# Antibody Fv designs against a HAMP domain-containing protein from Magnetococcales bacterium

Target: MASIAKLVAMESILEQMTGELVLDVQSGRMGVSEELMQSLEALVDATRKIQIVRENMEASAGVTAGQEESEAEEPLYRFRLAS

Starting Fv, with heavy (HC) and light (LC) chains each numbered sequentially: VH: QVQLVQSGAEVKKPGSSVKVSCKASGGTFISRVTSWVRQAPGQGLEWMGWIFPELGLINYAQKFQGRVIITADESSNTAYMELNSLKSEDTAVYYCAKKRKPTPGSPEEESITAFAIWGQGTMVTVSS VL: DIVLTQTPLSLPVSLGDQASISCRSSQSVVDGNGNNLVHWYLQKPGQSPKLLIYKATNRASGVPDRFSGSGSGTDFTLKISRVEAEDLGVYFCSQGVPNNQITFGAGTKLELK

Structure prediction before any mutation:
């Protein structure tokens, strides 16, 4: 339970950081560079991996056996992790 | 290995629109940025734009701004390029292209603007 | 947009010759970390382009070591140490620097004399 809550918090932080960068790029406050694009790819990948770990831990513990949790809303950044 | 398979050739009239598809296979489409490049017969290469679908980031070439719409459908692992208000000079082969992802055998990160993986091309002919 | 000027536009060779192709940009193509964001492609008749060199000097996977790239800033060169029949075709340079407006050179046709 405590470890699952930490993973949920980590996912939220990563999604917020990613979203802030995306908004800066879209608004023109930040220019596109190789390192920025590589960082954005890495953030998407990291969020996906943490989400998979969390979902596996939830399944093992039976915490989210309900359908509402398995039908979790898409992230605010309009992406869905492939597994 | 990721492969990009594009939709078939099209013949269009001036003033119409065309929508070309690009489906990734042999890997996930979530590797990430997809670019569109065209080539008129006997001519050079012309970049049209790219999309990072997971983030909703799109960047269009200034020449095509307002006429091109690049989209993606992650559930079908497919990117799309739509070109509106077609003219005869839009007659070209249209390619989708991507950078290569690092692998254990090729660990170096290539450039997002270096296109290592190309679709087979889609011929679009615009004639009256 | 950054204009890439390739010279020559046509390069007649005999097999076994050394070949050299120039790509000159209208502005610096160096990013904030010192990367020269110039790339080289070969397009054979009826085929999609094939990446040869990325970031000015790095050979792409599977590209023979007879291909080498050099240059920095605005002046870039692709060299072929011994031209083989499979090297014939059109060579393009490209760039993609800040503001991410990717452009290509007009191409250099490598052809038999």

All structures and outcomes here are computational predictions about the interface, not measurements.

## Design 1

Combining HC K99->Q, HC S111->G and LC D31->G is likely a setback for predicted binding. In the starting design, HC K99 forms a salt bridge with target E41, HC S111 hydrogen-bonds to target E34, and LC D31 sits near the like-charged target E35. The variant cannot be placed reliably, so its contacts are unknown. Losing the HC partners of those glutamates may outweigh any relief from repulsion. The starting design remains the incumbent.

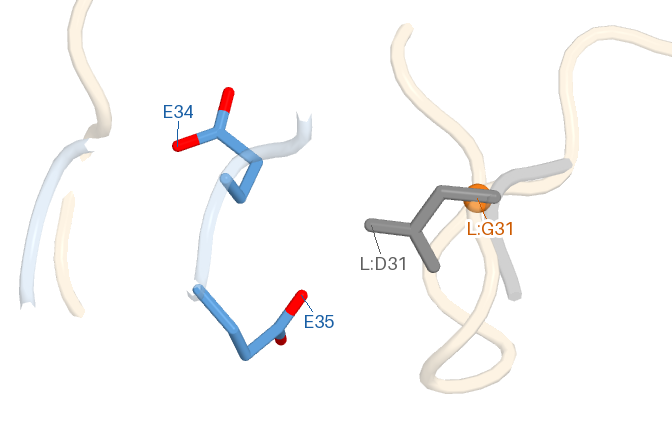
LC D31->G laid onto the earlier pose near target E34 and E35, with the old side chain gray, the new one orange and target residues blue. The close-ups each come from a single predicted structure, whose polar contacts are dashed; the text goes by what most predictions agree on, which may be fewer bonds.

## Design 2

Relative to the incumbent, HC L55->I with HC G56->Q is predicted to bind about the same. In CDR-H2, the isoleucine keeps target V22 and L40 but loses V44 and F79 as the binder repositions. The glutamine adds hydrogen bonds to target Q26 and R80. These may offset the lost hydrophobic contact, and neither swap is kept.

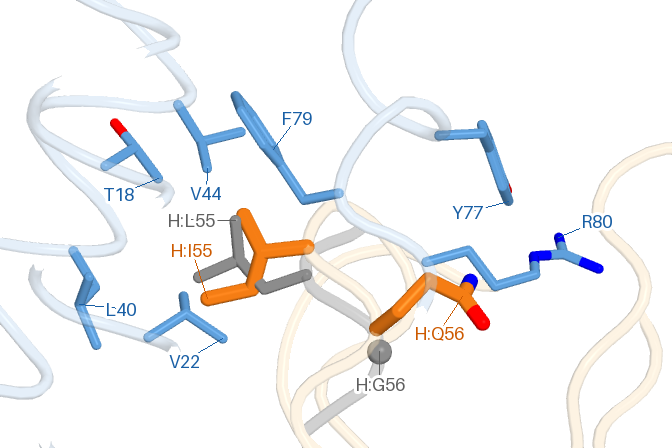
HC L55->I and HC G56->Q with target V22, L40, V44, F79 and R80.

## Design 3

If HC S106->N and LC D31->S are applied, binding is predicted to go up. In CDR-L1, a neutral serine hydrogen-bonds to target E35 where the aspartate brought a like charge, and the backbone of LC G32 and N33 also bonds to E35. HC 106 stays off the target either way. Relieved repulsion is a plausible reason, though neither swap is tested alone. This design becomes the incumbent.

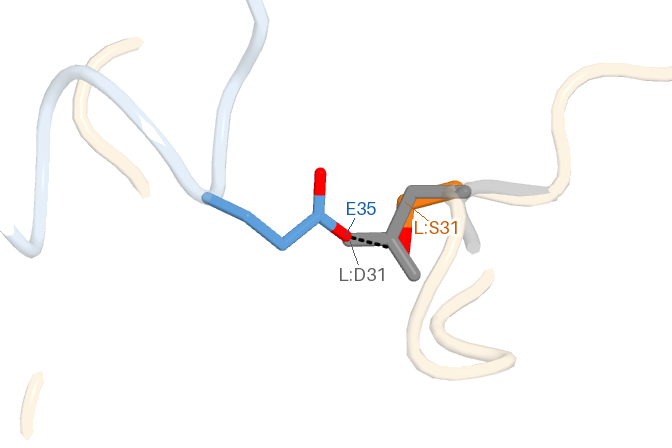
LC D31->S beside target E35, with the old binder laid onto the new pose.

## Design 4

The set of HC K101->R, HC F115->L and LC V97->L is likely an improvement. In CDR-H3, K101 has no lasting hold on the target, whereas R101 lies against target E41 and forms salt bridges with E41 and D45. Arginine's broad guanidinium group suits acids a helical turn apart. HC S31 and the HC R32 backbone also gain hydrogen bonds to E41. Neither leucine engages the target, so the arginine is the likeliest contributor. All three swaps carry forward.

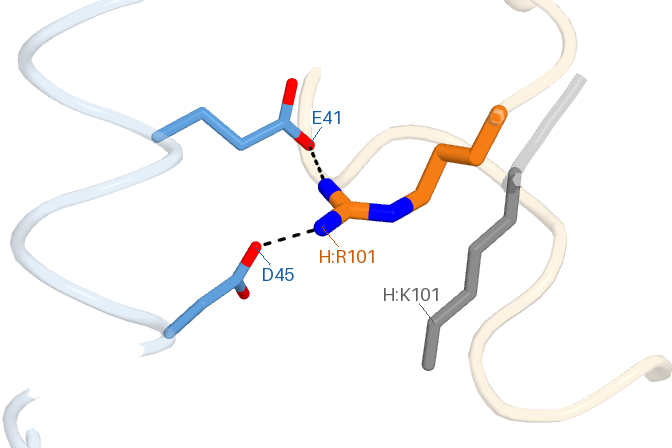
HC K101->R with target E41 and D45.

## Design 5

Relative to the incumbent, HC R32->P with HC L57->W is expected to bind far worse. Proline has neither a charge nor a backbone NH, and the CDR-H1 salt bridge to target D45 and backbone bond to E41 both disappear. The tryptophan extends its contact from target V22 and V25 to V32, M37 and L40, but the binder moves and HC R101 lets go of E41. The added hydrophobic contact apparently cannot make up for this, and both swaps are dropped.

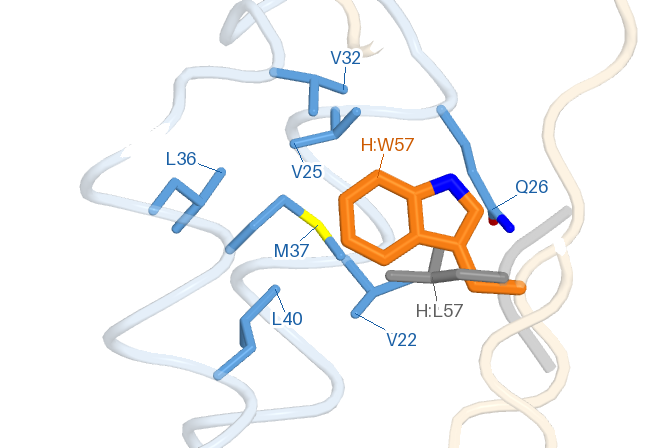
HC L57->W among target V22, V25, V32, M37 and L40, with the old binder laid onto the new pose.

## Design 6

With HC S31->R, HC G56->Q and HC E109->S applied, binding is expected to stay roughly flat. HC R31 gives up the serine's hydrogen bond to target E41 and puts a positive charge near target R48. HC Q56 only grazes target Q26, and HC S109 loses a faint contact with Q38. New backbone bonds elsewhere, to target V32, E35 and Q38, may compensate. The incumbent stays.

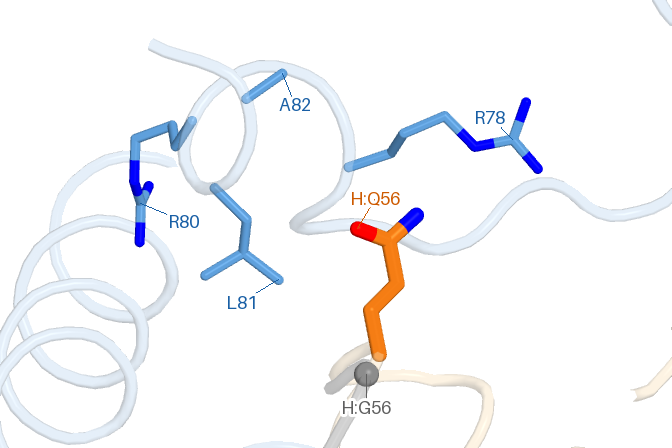
HC G56->Q with target R78, R80, L81 and A82.

## Design 7

Pairing HC R101->K with LC S31->D is likely a major setback. The lysine keeps the positive charge but loses the salt bridges to target E41 and D45, and the CDR-H1 hydrogen bonds to E41 go too. LC D31 again places an acid near target E35. Either reversion could contribute, but the contacts suggest that charge alone is not enough at HC 101. Neither is kept.

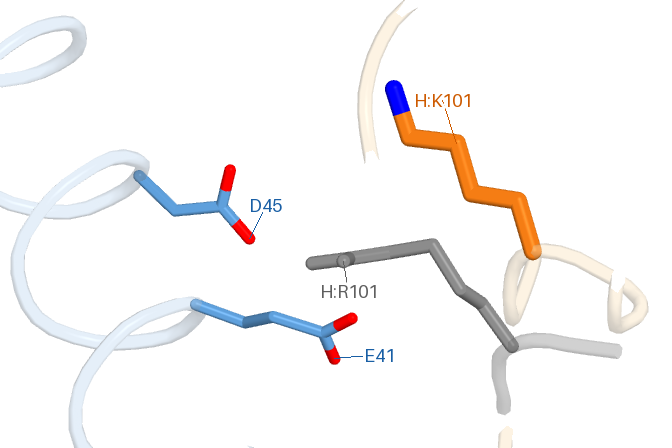
HC R101->K with target E41 and D45.

## Design 8

Relative to the incumbent, HC S111->N with LC S31->D is predicted to bind better. The local contacts do not explain this: HC N111 loses the serine's hydrogen bond to target E34, and LC D31 trades a hydrogen bond to E35 for a like charge.

The gain may come from rearrangement elsewhere. HC V33 now meets target M37, HC L55 reaches T18, and framework HC E74 forms a salt bridge with R48, while HC K99 switches from E41 to E34. This becomes the incumbent. Since LC D31 is tolerated here, the loss of HC R101 looks like the main problem in design 7.

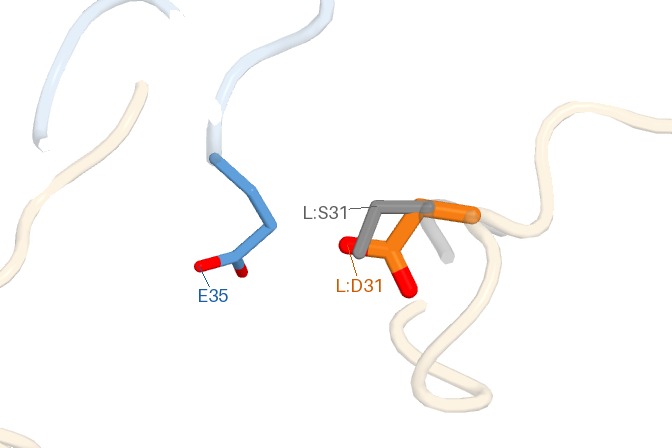
LC S31->D beside target E35.

## Design 9

If HC K99->R and HC T113->D are applied, predicted binding falls sharply. Both CDR-H3 positions face target E34 in the incumbent, K99 through a salt bridge and T113 through close contact. Neither replacement holds the target, and the binder settles differently. The aspartate may be repelled by E34 and the arginine may not fit the lysine's space, but the effects cannot be separated. Both swaps are dropped.

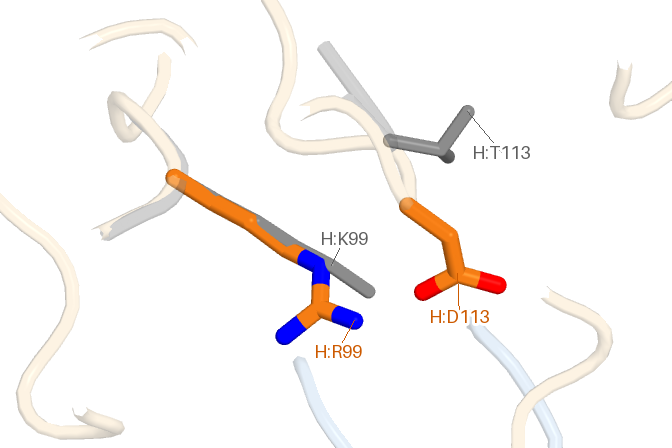
HC T113->D and HC K99->R, with the old binder laid onto the new pose and no target residue close enough to draw.

## Design 10

HC S31->G with HC T113->N is likely a large setback. Glycine removes the hydroxyl that bonds to target E41, while the asparagine still rests against target E34. HC L55 also loses target T18, and the bridge from HC E74 to target R48 breaks. Design 6 gives up the same serine bond at no net cost, so the threonine's branched shape may matter here, though that is uncertain. The incumbent stays.

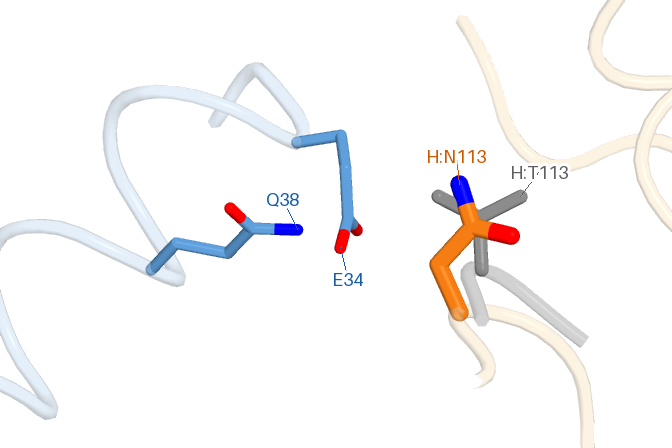
HC T113->N with target E34 and Q38.

## Design 11

Relative to the incumbent, the combination of HC S31->E, HC R101->N and HC T113->V is predicted to bind much worse. No trustworthy complex emerges, so only the old contacts offer clues. The swaps put an acid where serine bonds to target E41, remove the arginine bridging E41 and D45, and take away a hydroxyl next to E34. Each could be a poor match for this acidic face, and none is kept.

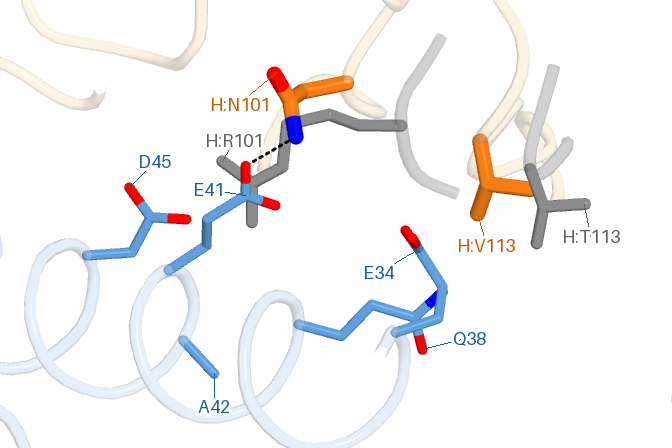
HC R101->N and HC T113->V with target E34, Q38, E41 and D45.

## Design 12

With HC E54->Y, LC L37->I and LC N99->G applied, binding is expected to drop steeply. The tyrosine touches target V44 as the glutamate does, and LC I37 loses only a marginal contact with E34. In CDR-L3, glycine gives up the asparagine's contact with target G31 and its hydrogen bond to the V32 backbone. Losing this loop anchor may help explain why the binder shifts and the bridge from HC E74 to target R48 breaks. The incumbent stays.

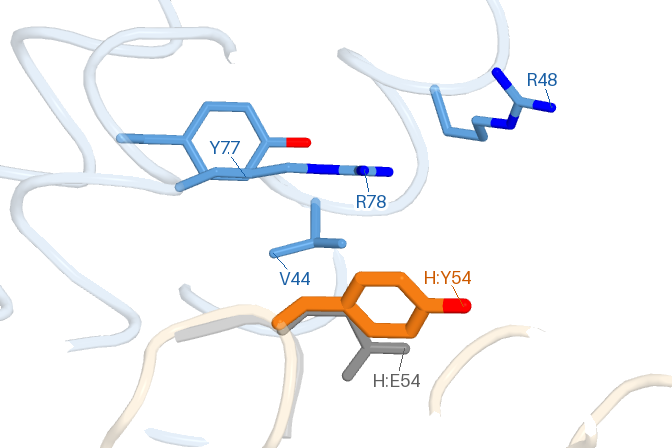
HC E54->Y with target V44, R48, Y77 and R78.

## Design 13

HC L55->W with HC R101->H is likely a severe setback. The tryptophan keeps the leucine's contacts with target T18, V22, L40 and V44, adds L43 and hydrogen-bonds to the L40 backbone. The histidine, shorter than arginine and mostly neutral, replaces the salt bridges to target E41 and D45 with a hydrogen bond to D45. That loss is the likelier cause, leaving the tryptophan's own effect unknown. Neither swap is kept.

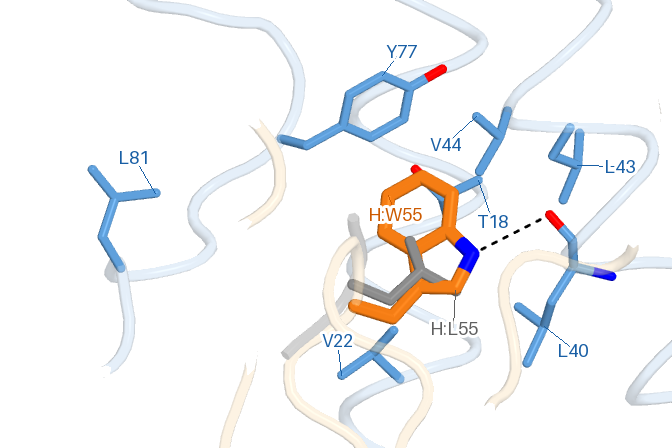
HC L55->W among target T18, V22, L40, L43 and V44.

## Design 14

Relative to the incumbent, the set of HC F29->L, HC N111->S and LC N36->S is expected to bind worse. HC S111 regains its hydrogen bond to target E34, and the other two positions stay off the target. However, the binder moves, HC L55 leaves target T18, and CDR-L3 loosens its hold on target G31 and V32. The swaps may act indirectly through loop shape. The incumbent stays.

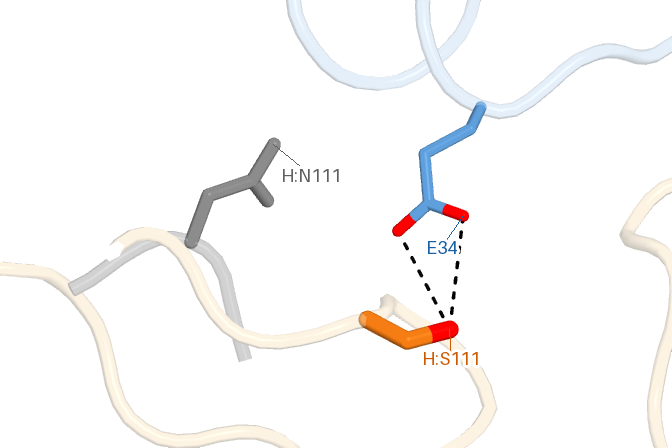
HC N111->S beside target E34, with the old binder laid onto the new pose.

## Design 15

If HC G56->D, HC N111->S and LC N100->L are applied, binding is predicted to go down. HC D56 gains a salt bridge with target R80, and HC S111 bonds to E34. LC L100 lies along target V32, S33 and E34 but loses the asparagine's hydrogen bonds to the V32 backbone. The binder also shifts, and CDR-H1 loses its hydrogen bonds to target E41. These losses seem to outweigh the gains, and the incumbent stays.

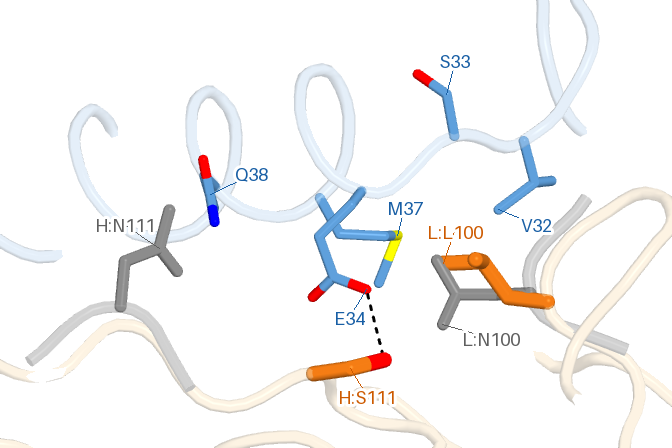
LC N100->L and HC N111->S with target V32, S33, E34, M37 and Q38.

## Final design

Design 8 is the best overall and is predicted to bind far better than the start, with moderate confidence in its modelled interface. It carries HC K101->R, HC S106->N, HC S111->N, HC F115->L and LC V97->L, with LC 31 back at aspartate.

Final sequence: VH: QVQLVQSGAEVKKPGSSVKVSCKASGGTFISRVTSWVRQAPGQGLEWMGWIFPELGLINYAQKFQGRVIITADESSNTAYMELNSLKSEDTAVYYCAKKRRPTPGNPEEENITALAIWGQGTMVTVSS VL: DIVLTQTPLSLPVSLGDQASISCRSSQSVVDGNGNNLVHWYLQKPGQSPKLLIYKATNRASGVPDRFSGSGSGTDFTLKISRVEAEDLGVYFCSQGLPNNQITFGAGTKLELK

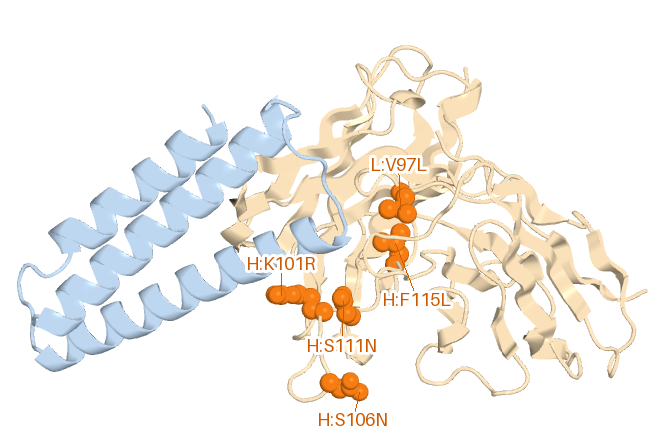
The final complex, with the target pale blue, the binder pale orange and side chains that differ from the start as orange spheres.

## What the target wants

The predictions favor positive charges and hydrogen-bond donors along the target's acidic helix. Arginine at HC 101 bridges E41 and D45, supported by HC S31 at E41 and HC R32 at both. HC K99 and T113 meet E34, LC N33 bonds to E35, and the acidic HC E74 pairs with R48.

They also favor nonpolar side chains at HC V33, W50, F52, L55 and L57, covering target T18, V22, V25, V32, M37, L40 and V44. Asparagines at LC 99 and 100 suit the exposed loop backbone at target V32. Asparagine also looks preferable to serine at HC 111, despite making no direct contact, while LC 31 tolerates serine or aspartate.

The models argue against replacing HC R101, even with lysine, and against disturbing HC R32, K99, T113 or the CDR-L3 asparagines. Larger aromatics in CDR-H2 and new bonds to target R80 bring no net gain in the combinations tried. Because every design changes several residues together, these preferences remain inferences.